The target is D,D-heptose 1,7-bisphosphate phosphatase.

Target sequence: MERAVFLDRDGVINEEVNYLSNVNDFKFIKNSIEALKLLSKTEFKIIIITNQSGINRGFFTMEDLNKIHEYMLNKFKSEGIRVDKIYVCPHRPDENCSCRKPQIGMLIEASKEFNIDLSKSYFIGDKTVDIKTGKNANCKTILVKTGYGGSDNTYDVTPDFIVNDLLEAAKLIIERQ

Starting minibinder sequence: MELLAEFGGNPRIRERIFRIELPDGPGYVVEFTLFDDSGRVLEVVRFLADADDERAAARIADDEFLRLLERLSQ

All structures and binding outcomes here are computed predictions, with no affinity measurement behind them.

The first trial is G9S, in a binder loop where the glycine backbone hydrogen-bonds to target D94. By the model, the variant is less likely to bind than the starting design, which remains the template, the best design so far. Serine keeps the backbone bond and adds a hydrogen bond and some packing with D94, so the contacts do not explain the loss. The loop may need a backbone conformation that comes more easily to glycine.

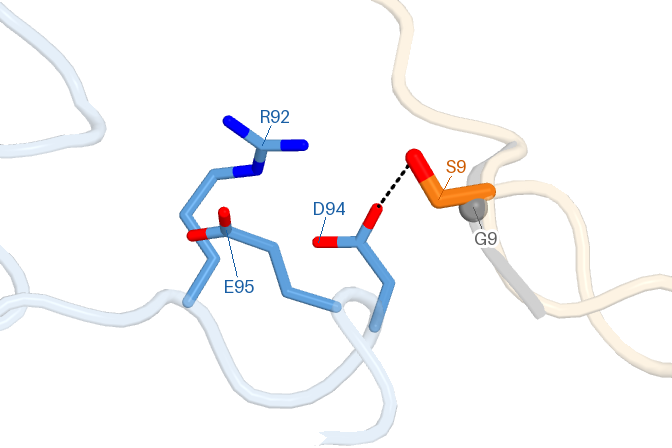
G9S beside target R92, D94 and E95, with the old side chain in gray, the new one in orange and target residues in blue. These views use one predicted model apiece and draw its polar contacts as dashes; the text goes by what most predictions agree on, which may be fewer bonds.

R55G removes an arginine from the binder's first helix that lies against target Y19 and F59 and hydrogen-bonds to S21 and the F59 backbone. The predicted likelihood of binding hardly moves, and the template stays. Glycine only grazes target N18, Y19 and F59, but binder R59 and D63 gain salt bridges to target E16 and K127, respectively. These may compensate, or the arginine may contribute less than its contacts suggest.

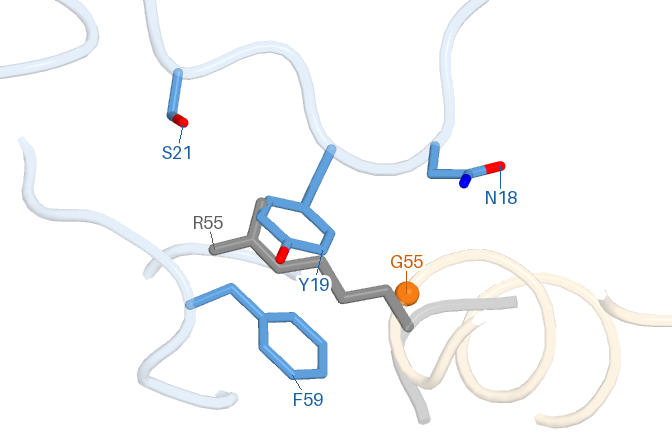
R55G with target N18, Y19, S21 and F59.

Farther along that helix, E70I replaces a glutamate that just brushes target Y155. The model finds this variant about as likely to bind as the template, and it is not kept. Isoleucine rests against Y155 and binder F7 now meets target R57, but this extra packing apparently adds little.

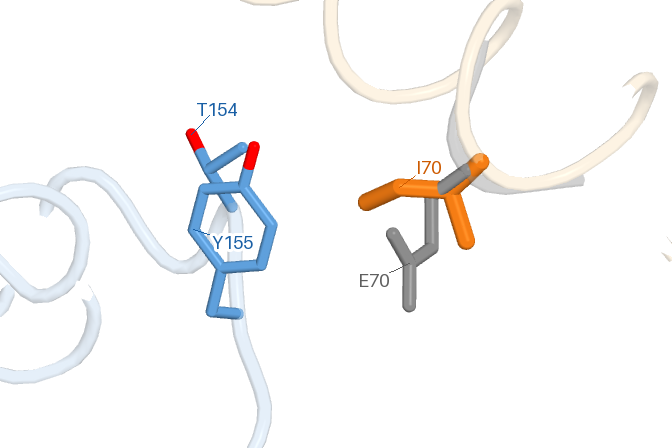
E70I with target T154 and Y155.

On the binder's second strand, I17 makes only glancing contact with target R57, and the next trial is I17W. Binding becomes less likely in the model. Tryptophan engages R57 no better. Binder G9 gains a backbone hydrogen bond to target N96, but binder N10 loses its backbone bond and packing with target D94, and binder L66 leaves target T154. The bulky ring probably shifts the binder enough to loosen contacts elsewhere.

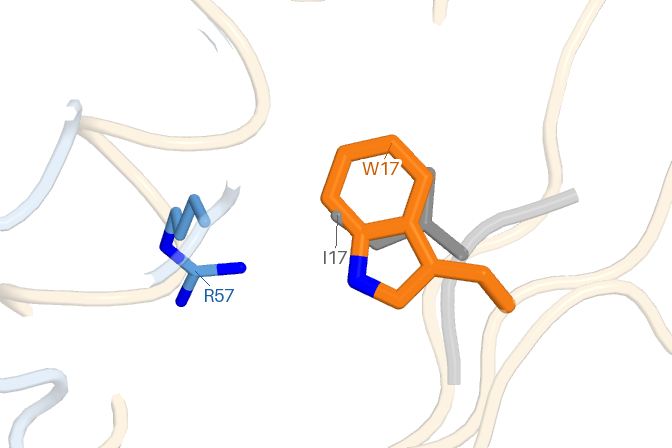
I17W with target R57.

I17E puts an acid in place of the same isoleucine at the fringe of target R57. The modelled chance of binding is essentially unchanged, so I17 stays. Glutamate forms a salt bridge with R57 and binder F7 also reaches that arginine, while binder N10 loses its packing with target D94. R57 already pairs with binder E15 and D62, so another carboxylate may have little to offer.

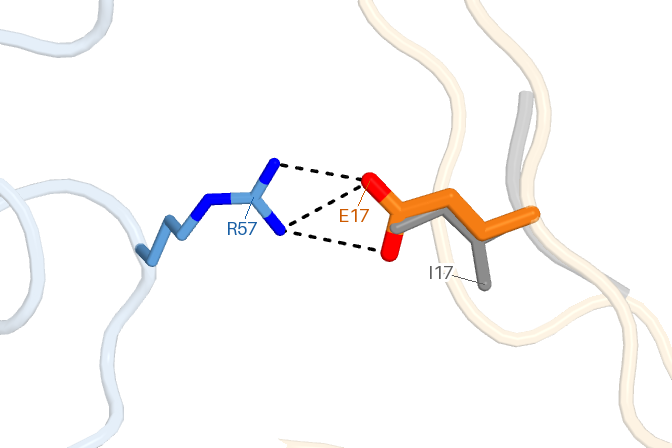
I17E with target R57.

F7Y+R59Q changes two parts of the binder. F7, on the first strand, lies against target R92, while R59, on the helix, contacts target N18 and Y148 and hydrogen-bonds to the latter. This variant is more likely to bind, by the model, and becomes the template. Y7 keeps R92 and extends to target D94, whereas Q59 sits only lightly against target N18, Y19, K127 and Y148. Tyrosine may fit the polar loop better, and glutamine removes a positive charge near K127, but the trial cannot tell us which substitution matters.

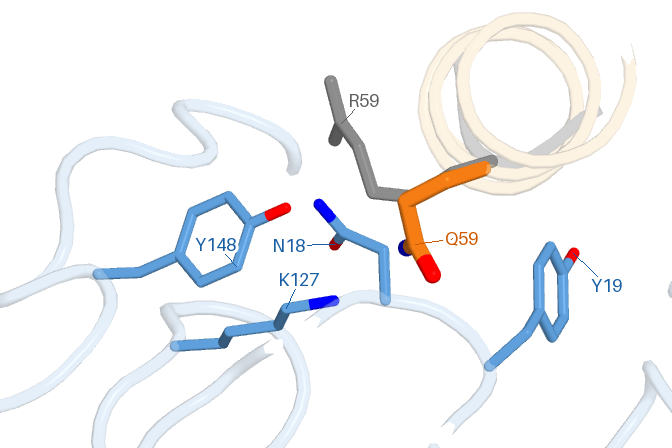
R59Q with target N18, Y19, K127 and Y148.

Next is E54Q+A61L, both on the helix, where E54 leans on target F59 and A61 scarcely reaches target R57. The model makes this pair far less likely to bind, and neither is carried forward. Q54 draws away from F59, and L61 presses against R57. Binder A58 gains a backbone hydrogen bond to target Y19 but loses R57, binder D62 loses its salt bridge to target R100, and binder E15 ends up near the like-charged target D94. Leucine may crowd the arrangement around R57, though the loss of charge at position 54 could also be responsible.

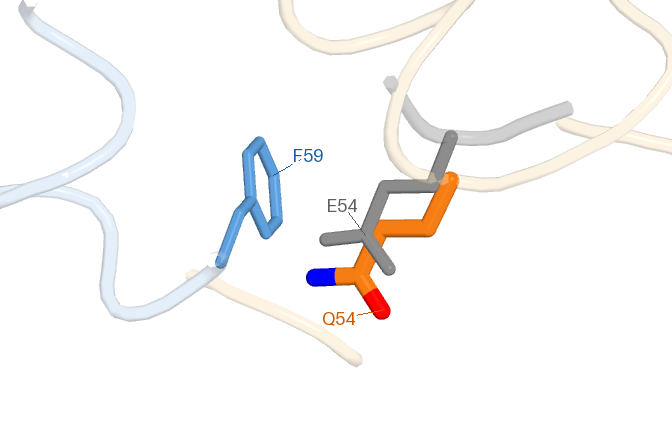
E54Q with target F59.

E54F+A58F introduces aromatic rings at binder E54, which contacts target F59, and binder A58, which nestles among target Y19, R57 and F59. Predicted binding is much less likely than for the template. The model cannot place this variant reliably, so there are no new contacts to interpret. A site that suits alanine plausibly has no room for phenylalanine, but neither substitution is tested alone.

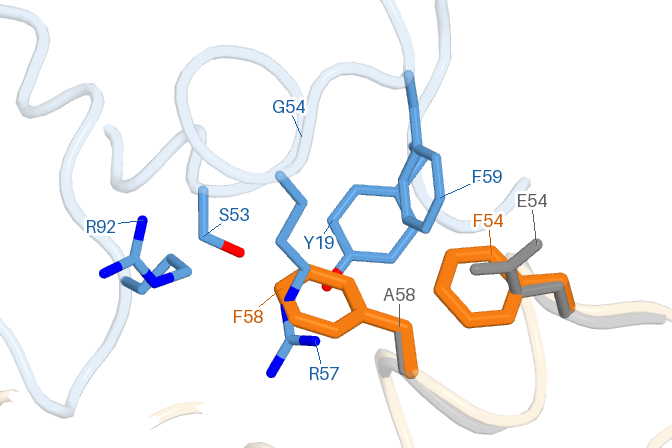
A58F and E54F, with the variant laid onto the earlier design's pose, near target Y19, S53, R57, F59 and R92.

E54R+E70R reverses the charge of two helix glutamates, which in the template lie against target F59 and Y155, respectively. Here too the variant is far less likely to bind, by the model, and no dependable pose emerges. The target presents R57, R92, R100, K127 and K132 on this face, so a swing toward positive charge is a reasonable suspect, without singling out either position.

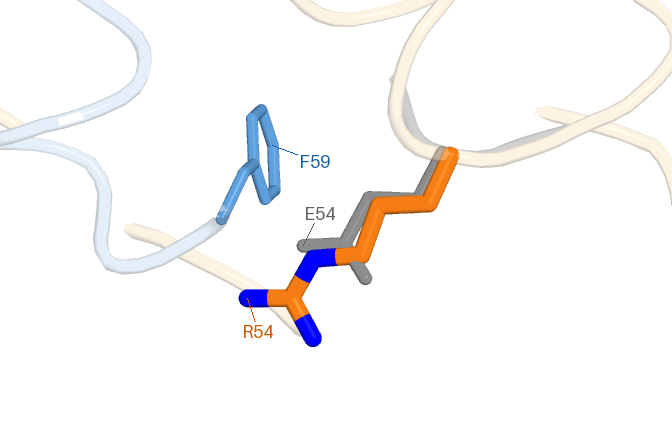
E54R beside target F59, with the variant laid onto the earlier design's pose.

In E15L+L66F, the substitutions fall on strand residue E15, which forms a salt bridge with target R57, and helix residue L66, which contacts target P102 and T154. The modelled likelihood of binding drops, and the template stands. The binder adopts a different pose in which neither new residue holds a consistent contact with the target. Losing the salt bridge, adding bulk at position 66, or both could have dislodged it.

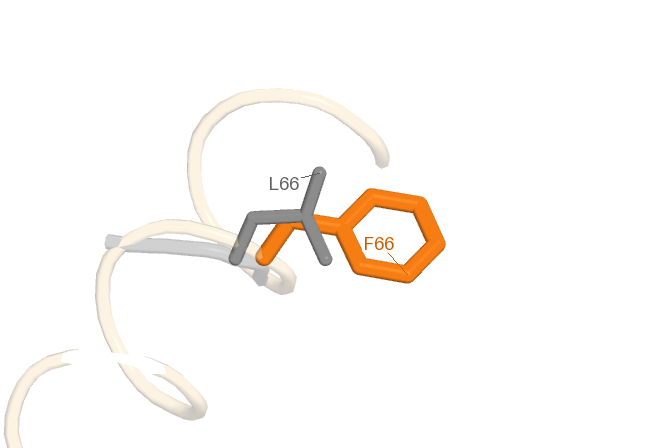
L66F, with the old binder laid onto the new pose and no target residue close enough to be drawn.

L66D alone exchanges that leucine, with its contacts to target P102 and T154, for a short acid. By the model, the variant is far more likely to bind, and it becomes the new template. D66 forms a salt bridge with target R100, which binder D62 gives up, and binder E70 gains one with target K132. Binder R67 loses its hydrogen bond to the target D152 backbone. Aspartate probably suits this basic neighborhood better than leucine, and it may seat the helix so that E70 can reach its partner.

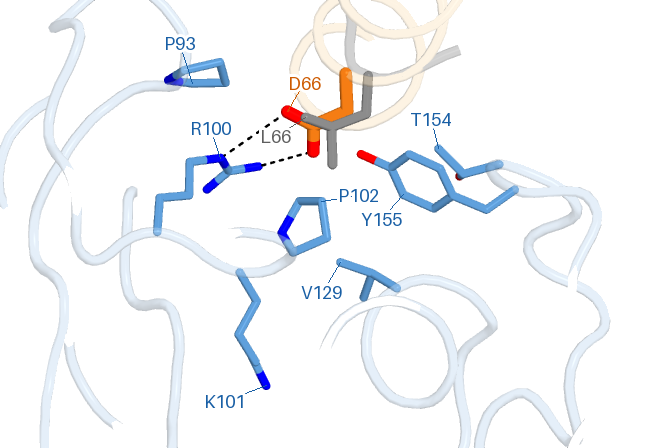
L66D with target P93, R100, K101, P102, V129, T154 and Y155.

R67S shortens the neighboring helix residue, an arginine that rests on target T154. This leaves the design about as likely to bind in the model, and the template keeps R67. Serine only skims T154, and binder A58 picks up a backbone hydrogen bond to target Y19. The long side chain seems to be dispensable.

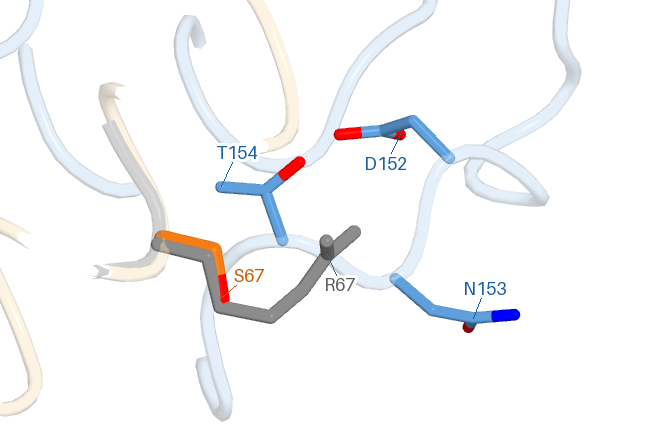
R67S with target D152, N153 and T154.

D66E lengthens by one methylene the binder acid that pairs with target R100. The model rates the longer version less likely to bind, so aspartate stays. E66 keeps the salt bridge and touches target P93, and binder D62 regains R100, but binder Y7 loses contact with target D94. Charge alone is evidently not enough. The shorter side chain may hold the helix at a better distance, though the contacts do not settle this.

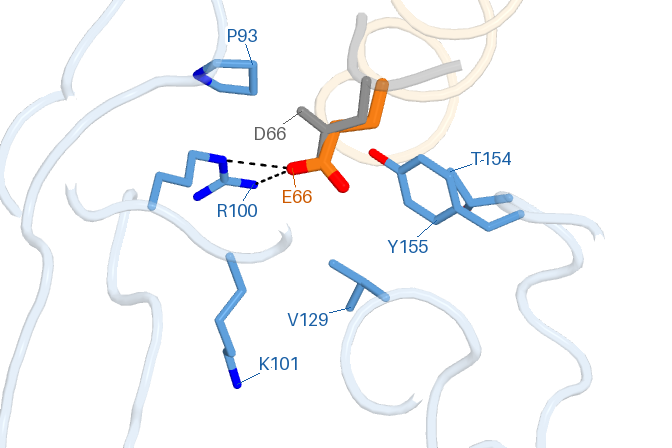
D66E with target P93, R100, K101, V129, T154 and Y155.

R55F+A61E alters binder R55, with its packing and hydrogen bonds around target Y19, S21 and F59, and binder A61, at the edge of target R57. The predicted chance of binding falls sharply, and the model finds no trustworthy placement for the variant. Since glycine is tolerated at position 55, simply losing the arginine is an unlikely explanation. The phenyl ring may not fit, or position 61 may need to stay small, which would agree with the trial containing A61L.

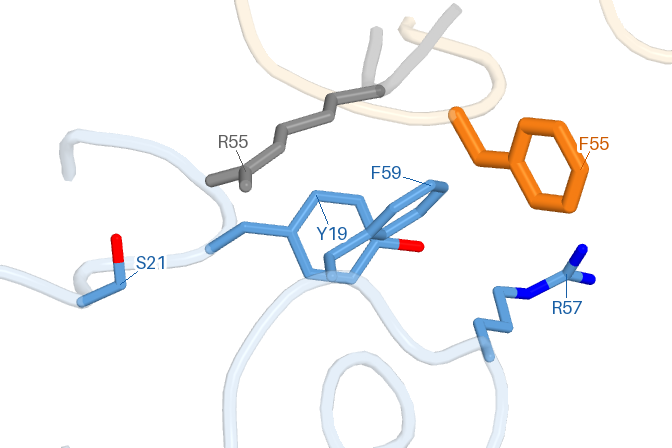
R55F near target Y19, S21, R57 and F59, with the variant laid onto the earlier design's pose.

G9F returns to the loop glycine, whose backbone in the current template hydrogen-bonds to target D94 and N96. With phenylalanine here, the design is far less likely to bind, by the model. The ring lies against both residues, but those backbone bonds disappear, as do the backbone bond and packing between binder N10 and D94. New contacts from binder D66 and L69 to target P93 do not make up for it. Together with G9S, this suggests that the loop fits best with no side chain at position 9.

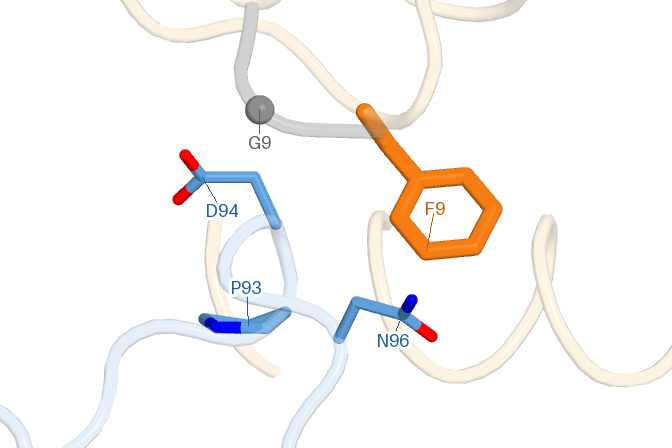
G9F with target P93, D94 and N96.

The best design overall carries F7Y+R59Q+L66D. The model finds it far more likely to bind than the starting design and predicts its interface with confidence.

Final sequence: MELLAEYGGNPRIRERIFRIELPDGPGYVVEFTLFDDSGRVLEVVRFLADADDERAAAQIADDEFDRLLERLSQ

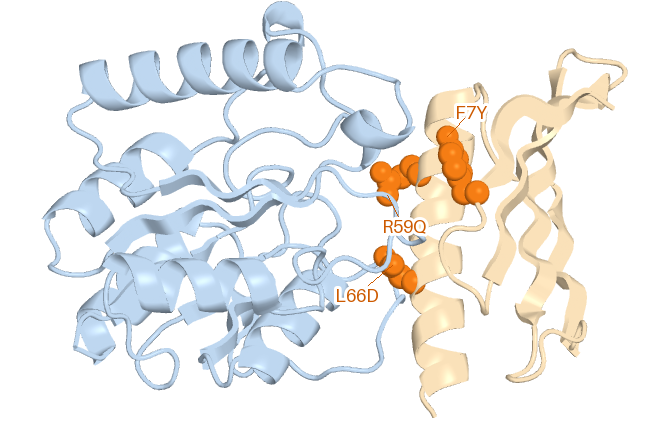
The final complex, with the target in pale blue, the binder in pale orange and side chains that differ from the start as orange spheres.

Against this target, the predictions favor a binder that meets the basic surface with well-placed acids. The clearest preference is for aspartate at binder position 66, facing target R100, where both leucine and glutamate fare worse. Around it, binder E15 and D62 pair with target R57, D62 also hydrogen-bonds to target Y19 and S53, and binder E70 pairs with target K132. The target's loop from R92 to N96 is held by the backbone of binder G9 and N10, flanked by the aromatic Y7 and F65, and glycine is favored at position 9. Tyrosine at 7 and glutamine at 59 are supported as a pair.

Near target Y19, R57 and F59, the predictions favor keeping binder A58 and A61 small and E54 acidic, although that evidence comes only from paired substitutions. Binder positions 55 and 67 tolerate much smaller residues, and an additional acid at 17 brings no predicted gain. The changes to avoid are bulk at positions 9 and 17, reversal of both helix charges at 54 and 70, and new packing that costs the loop its backbone hydrogen bonds to target D94.